# Side-chain changes in a nanobody against an ArsR/SmtB transcription factor

Target, an ArsR/SmtB family transcription factor from Aquimonas: MQSDLALRRLAALAQPTRLALFRRLLRRGSEGVSASWLMAEFGIGGTALSFHLKALLRAGLIDGVSSPDGPRYRAQPRALGELLEAIAAECCIEAERGCDLDRRSNPPTTATLAVPLRTQEPLHAPA

Starting binder, a nanobody (VHH): QVQLVESGGGLVQAGGSLRLSCAASGSISSDYIMGWYRQAPGKQRELVATIDSDGFTKYADSVKGRFTISRDNAKNTVYLQMNSLKPEDTAVYYCRHLDLLDDDLIQYWGQGTQVTVSS

Folding the sequences together gives this model.
Amino acid sequence: MQSDLALRRLAALAQPTRLALFRRLLRRGSEGVSASWLMAEFGIGGTALSFHLKALLRAGLIDGVSSPDGPRYRAQPRALGELLEAIAAECCIEAERGCDLDRRSNPPTTATLAVPLRTQEPLHAPA
Amino acid sequence: QVQLVESGGGLVQAGGSLRLSCAASGSISSDYIMGWYRQAPGKQRELVATIDSDGFTKYADSVKGRFTISRDNAKNTVYLQMNSLKPEDTAVYYCRHLDLLDDDLIQYWGQGTQVTVSS
Repeated sequence: MQSDLALRRLAALAQPTRLALFRRLLRRGSEGVSASWLMAEFGIGGTALSFHLKALLRAGLIDGVSSPDGPRYRAQPRALGELLEAIAAECCIEAERGCDLDRRSNPPTTATLAVPLRTQEPLHAPA
Repeated sequence: QVQLVESGGGLVQAGGSLRLSCAASGSISSDYIMGWYRQAPGKQRELVATIDSDGFTKYADSVKGRFTISRDNAKNTVYLQMNSLKPEDTAVYYCRHLDLLDDDLIQYWGQGTQVTVSS
């Protein structure tokens, strides 16, 4: 993965609303969800949602797809996997002797159980 | 509005090359993502390659090293150079323009061009 792409992806996720949007889209799967659904679910307006969606789209963490009811948005799980591989590839080279990242045998669902189902954040524009 | 005109599709033997073109016209914004998607019969449309207004490119794993996306800013045209074509690349290829300037995030699609790779 190019360093510029990895940085763009990290920057896109380094914001509470965008991280929450991305996590929700991952849970909604390949069919995706509409902008109106996201506005209602997160209690945010169209301008604020568009601002966040643009950052996620530029990073390739989500994509838009057409449906009979209009555009839908879905997560790109491969983009997250690529980012995690890029971050991990350098950190284990010299110190690799039981690197914690090799403990992927732990069930992924165990690692995600502490995440709240929903967070109702006040409507805020980013910084 | 944005209009997209695709060209360059056709029939080619395995190992061959094709170059797709997508010319965009109309009210082209300064902030966009353009790219190519493909859809084989009975399959969902999948991303092939994208390029944004900053020149940033992305590729599907299945085409990395074989396909190259590029653009000509003066002509508002995006190209897909497809090398080392395989029968698995047979699909209808669609150009997409995603406008990032407007809050509506409007997507525009071309009509599609058939690419057929024979063995």

The site spans target helices bearing basic R8, K54 and R58 and nonpolar L5 and L57, and strands bearing D63 to S66 and P71 to Y73. Numbering runs sequentially along each chain, without an antibody scheme. All structures and effects on binding here are computed predictions, not measurements. The starting binder is the first running best.

## Design 1

What does L105W do in CDR3?

Result: Predicted affinity is much lower. Binder L105 rests against target L53, K54, L57 and Y73, while the variant has no reliable pose. Tryptophan may be too bulky here.

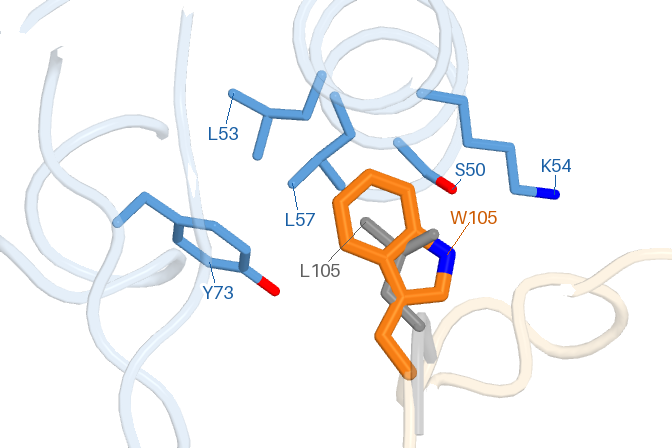
L105W near target L53, K54, L57 and Y73, with the old side chain gray, the new one orange and target residues blue. Here and below, any dashes link polar atoms that lie close in one sampled model; some don't hold up in repeat predictions, and the text doesn't count them.

## Design 2

How does I33L fare in CDR1?

Result: Predicted affinity falls sharply. Binder I33 touches target L57, and with leucine the complex becomes uncertain. These side chains are isomers, so shape probably matters.

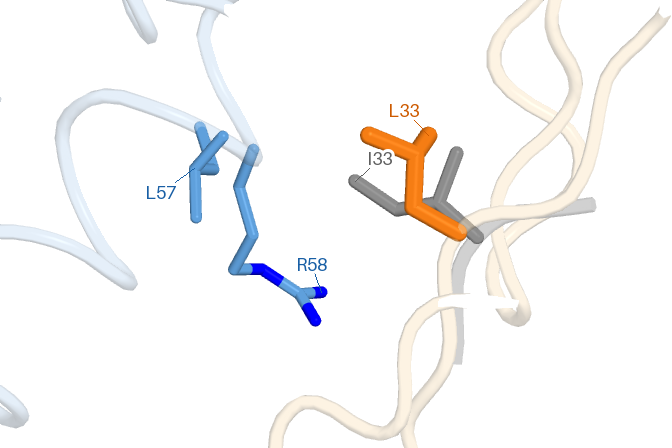
I33L beside target L57 and R58.

## Design 3

What if D52P and F56A in CDR2 join L101Y and L105G in CDR3?

Result: Predicted affinity is far lower. Originally, binder D52 pairs with target R8, binder F56 and L105 provide packing, and binder L101 makes a backbone hydrogen bond to target K54. The variant cannot be placed reliably, and no single change can be blamed.

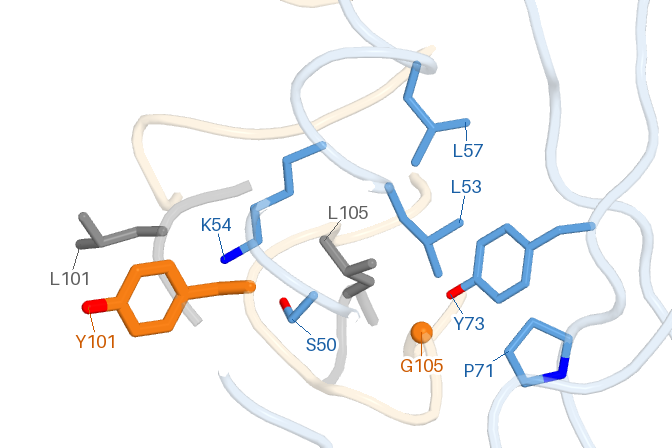
L105G and L101Y near target L53, K54, L57 and Y73.

## Design 4

What follows from D102Y in CDR3?

Result: Predicted affinity drops steeply. Binder D102 only grazes target K54, yet the variant lacks a dependable pose. The contacts do not explain this.

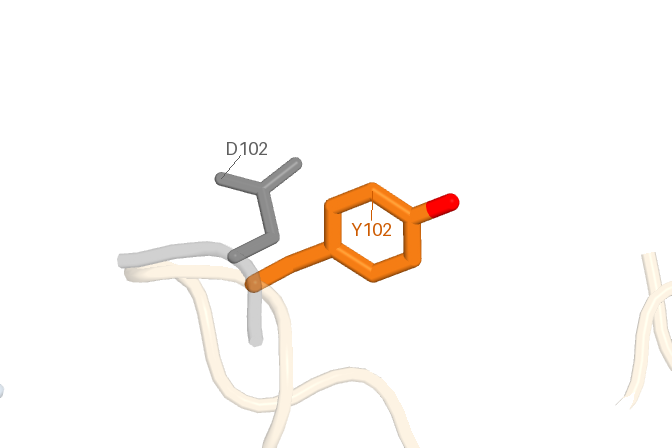
D102Y, with no target residue near enough to draw.

## Design 5

Does D52S in CDR2 matter?

Result: Predicted affinity is much lower. Binder D52 forms a salt bridge with target R8, which neutral serine cannot do. That may be why no convincing complex emerges.

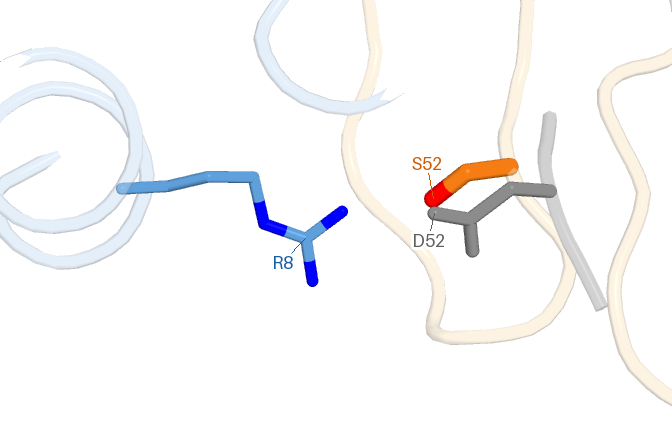
D52S beside target R8.

## Design 6

What is the effect of L100N in CDR3?

Result: The design has far lower predicted affinity. Binder L100 lies against target R58 and makes a backbone hydrogen bond to target K54. The variant's placement is uncertain, perhaps because polar asparagine replaces leucine's packing poorly.

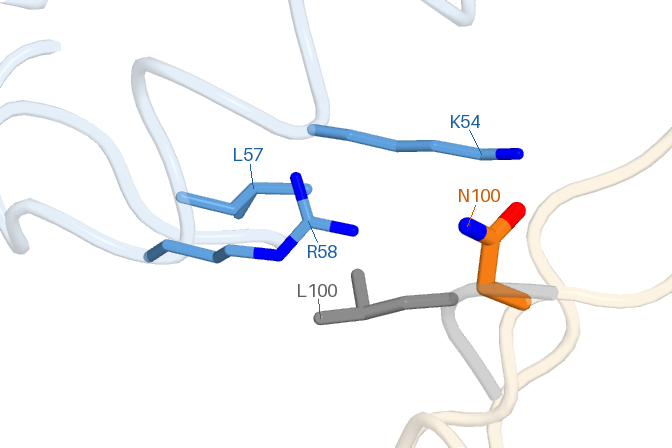
L100N, overlaid on the earlier pose, near target K54, L57 and R58.

## Design 7

How does the charge reversal K58D fare in CDR2?

Result: Predicted affinity is much lower. Binder K58 contacts target G60, whereas aspartate yields no trustworthy pose. A short acid may be hard to bury here, or may be repelled by target E82.

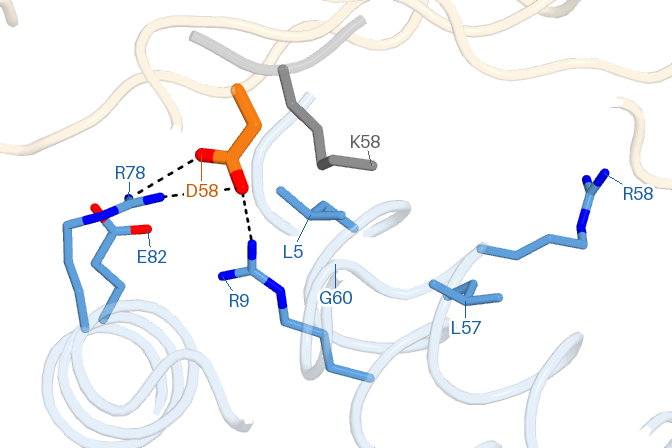
K58D near target L5, G60 and E82.

## Design 8

What does F56P do in CDR2?

Result: Predicted affinity falls a long way. Binder F56 covers target D4, L5 and R8, and the variant has no clear placement. Proline offers less surface and may distort the loop.

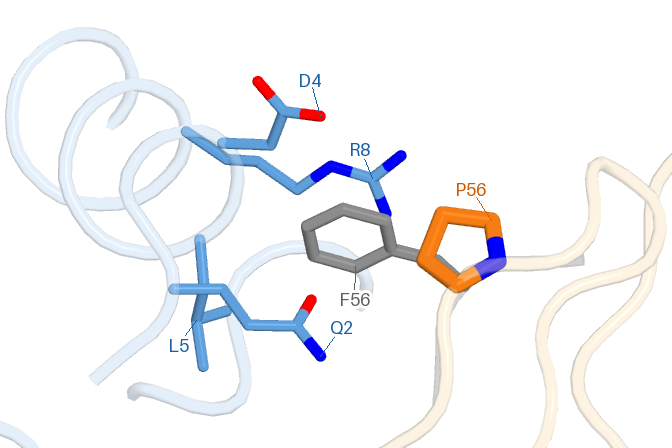
F56P, overlaid on the earlier pose, near target D4, L5 and R8.

## Design 9

What follows from K58I in CDR2?

Result: Predicted affinity is much higher. Where lysine touched target G60, isoleucine meets target L5. This nonpolar pairing plausibly outweighs two losses: binder D54's salt bridge to target R8 and binder L105's contact with target L57. K58I is carried forward in the new running best.

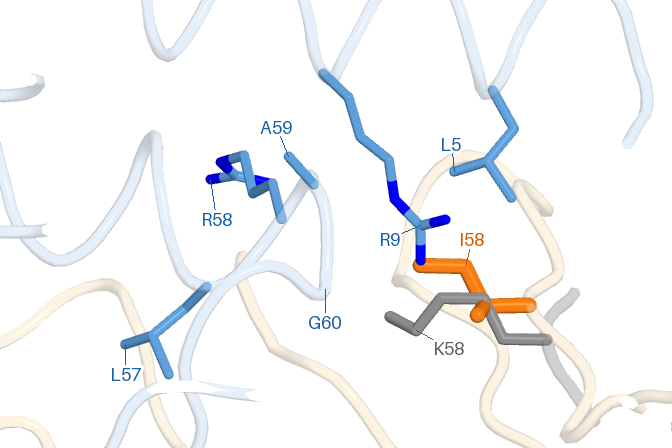
K58I near target L5, R9 and G60.

## Design 10

What if F56V in CDR2 accompanies D103F, L105F and Q107E in CDR3?

Result: Predicted affinity is far lower. Binder V56 keeps target R8 but loses D4 and L5. Binder F103 gives up aspartate's hydrogen bond to target T47 and reaches A35 and G46. Binder F105 turns toward the target's strands, and binder E107 hydrogen-bonds to target S66.

The pose shifts, separating binder Y37 from target D63 and binder L98 from target L57. The cause is not isolated, and the running best stands.

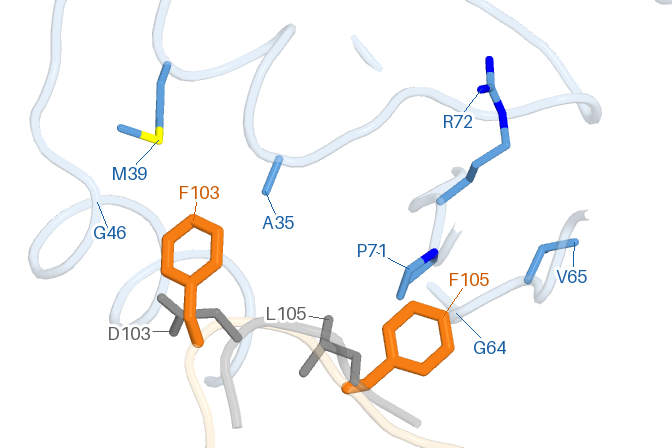
L105F and D103F near target A35, G46, V65 and P71, with the old binder overlaid on the new pose.

## Design 11

What if S53D and F56R in CDR2 accompany L105F and Q107E in CDR3?

Result: Predicted affinity is higher. Binder position 53, previously without a steady partner, gains a salt bridge to target R58, and binder D52 switches from target R8 to join it. Binder R56 touches only target R8, to which binder T57 adds a backbone hydrogen bond.

Binder position 105 trades target L53 and K54 for G64, V65 and P71, keeping Y73. Binder position 107 exchanges contact with target G64 for hydrogen bonds to S66. Binder Y37 and L98 again lose their contacts, so those losses alone seem not to explain design 10. The new polar pairings may help, but credit belongs to the set, and all four changes enter the running best.

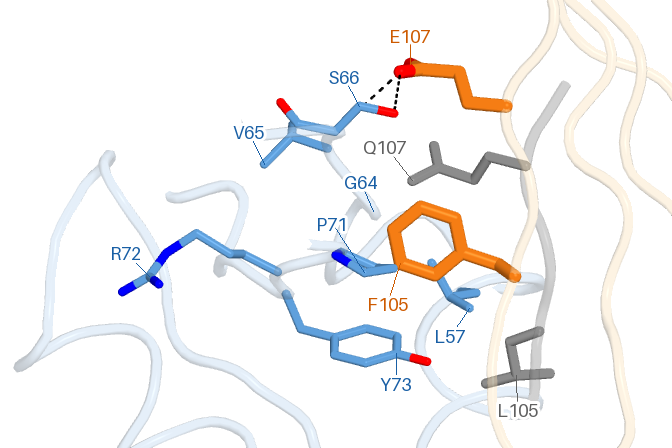
L105F and Q107E near target G64, V65, S66, P71 and Y73.

## Design 12

How do R56Q and I58W in CDR2 combine with D103Y and E107Y in CDR3?

Result: Predicted affinity is much lower. The changes replace binder side chains that meet target R8, L5, S50 and S66, respectively, and leave no reliable pose. Three new aromatics may crowd the interface, though their separate effects are unknown.

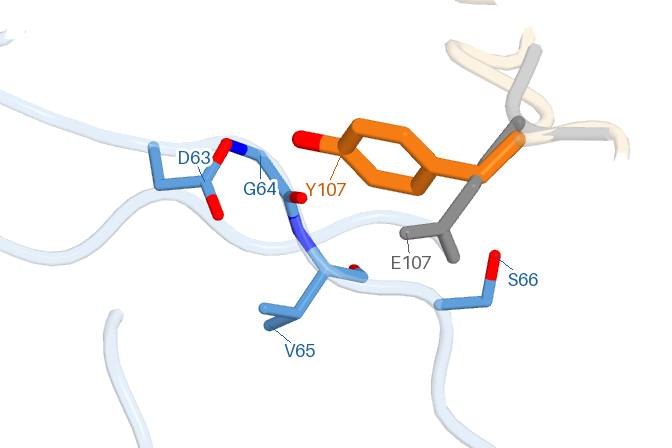
E107Y, overlaid on the earlier pose, near target D63 to S66.

## Design 13

What does D103Q do in CDR3?

Result: Predicted affinity is lower. Binder D103 only brushes target G46 and S50, while glutamine settles against G46. The added contact may not make up for removing an acid near target K54.

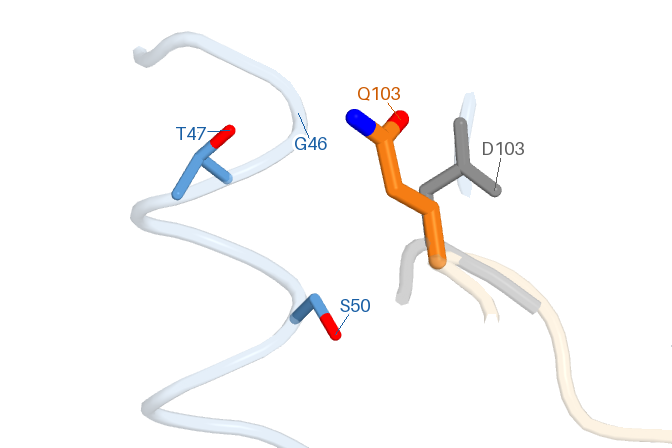
D103Q near target G46, T47 and S50.

## Design 14

How does T57W fare in CDR2?

Result: Predicted affinity is about the same. Both residues make a backbone hydrogen bond to target R8, which probably makes the side chain secondary. Binder D61 gains contact with target E82, but the change is not kept.

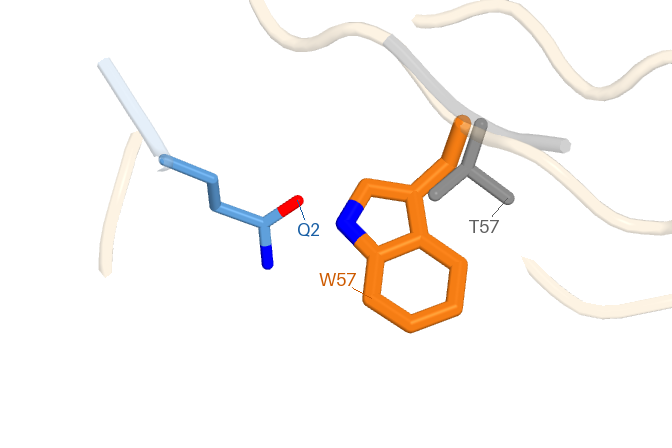
T57W beside target Q2.

## Design 15

What is the effect of D102G in CDR3?

Result: Predicted affinity rises. Aspartate only skims target S50 and K54, whereas glycine makes a backbone hydrogen bond to K54. Binder D104 gains a hydrogen bond to target Y73, while binder E107 loses its bond to the backbone of target S66. Glycine may let the loop settle in a way that tyrosine in design 4 cannot. D102G joins the running best.

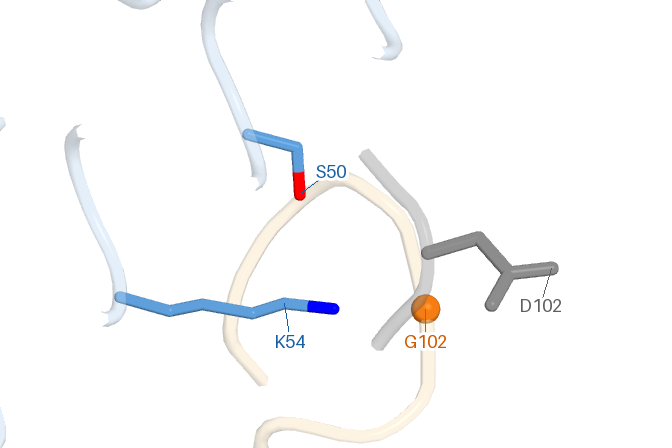
D102G near target S50 and K54.

## Design 16

What follows from the reversion R56F in CDR2?

Result: Predicted affinity is essentially unchanged. Phenylalanine removes a positive charge beside target R8 and regains target D4 and L5. Binder D52 recovers its salt bridge to target R8, but binder T57 loses its bond there. These effects may cancel, and R56 stays.

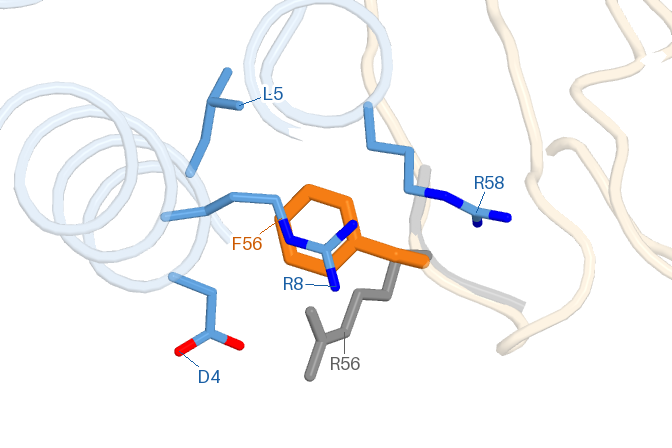
R56F near target D4, L5 and R8.

## Design 17

Does Y59F in CDR2 matter?

Result: Predicted affinity holds about level. Binder Y59 has only a glancing contact with target Q2, and phenylalanine has no steady partner. The hydroxyl seems to contribute little, and the change is not kept.

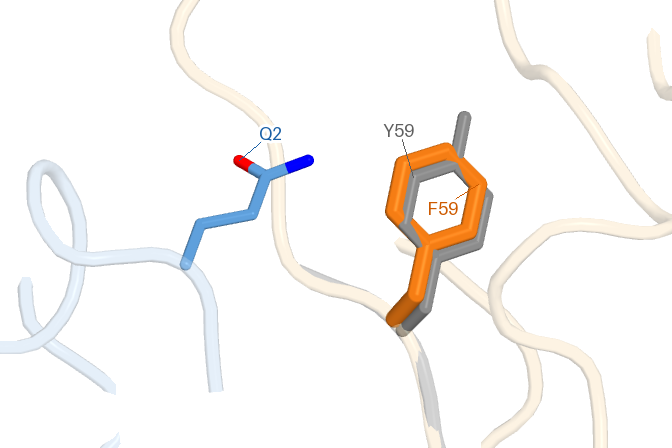
Y59F beside target Q2.

## What this target wants from a binder

Design 15 is best overall, with far higher predicted affinity than the start. It carries S53D, F56R, K58I, D102G, L105F and Q107E.

Its sequence: QVQLVESGGGLVQAGGSLRLSCAASGSISSDYIMGWYRQAPGKQRELVATIDDDGRTIYADSVKGRFTISRDNAKNTVYLQMNSLKPEDTAVYYCRHLDLLGDDFIEYWGQGTQVTVSS

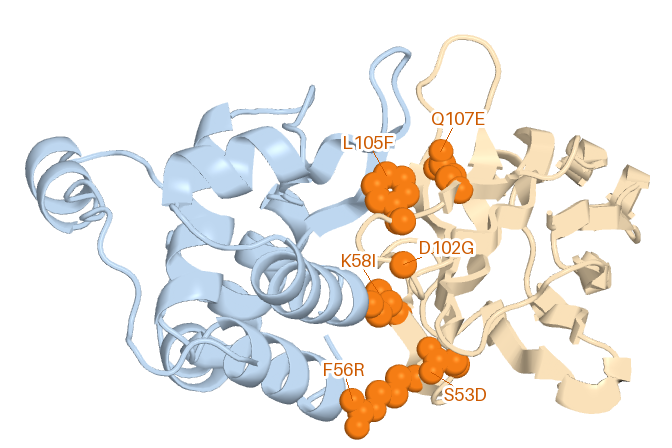
The final complex, with the target pale blue, the binder pale orange and side chains that differ from the start as orange spheres.

In CDR1 and CDR2, the predictions favor isoleucine at binder position 33 against target L57, isoleucine at 58 against target L5, and acids at 52 and 53 facing target R58. Binder position 56 accepts arginine or phenylalanine.

In CDR3, they favor backbone hydrogen bonds from binder positions 100 to 102 to target K54, with leucine at 100, glycine at 102 and aspartate next door at 103. Along the strands, binder R96 pairs with target D63, binder F105 covers target V65, P71 and Y73, and binder E107 hydrogen-bonds to target S66. Only K58I and D102G show predicted gains on their own.

The predictions disfavor leucine at binder position 33, serine at 52, proline at 56, aspartate at 58, asparagine at 100, tyrosine at 102, glutamine at 103 and tryptophan at 105.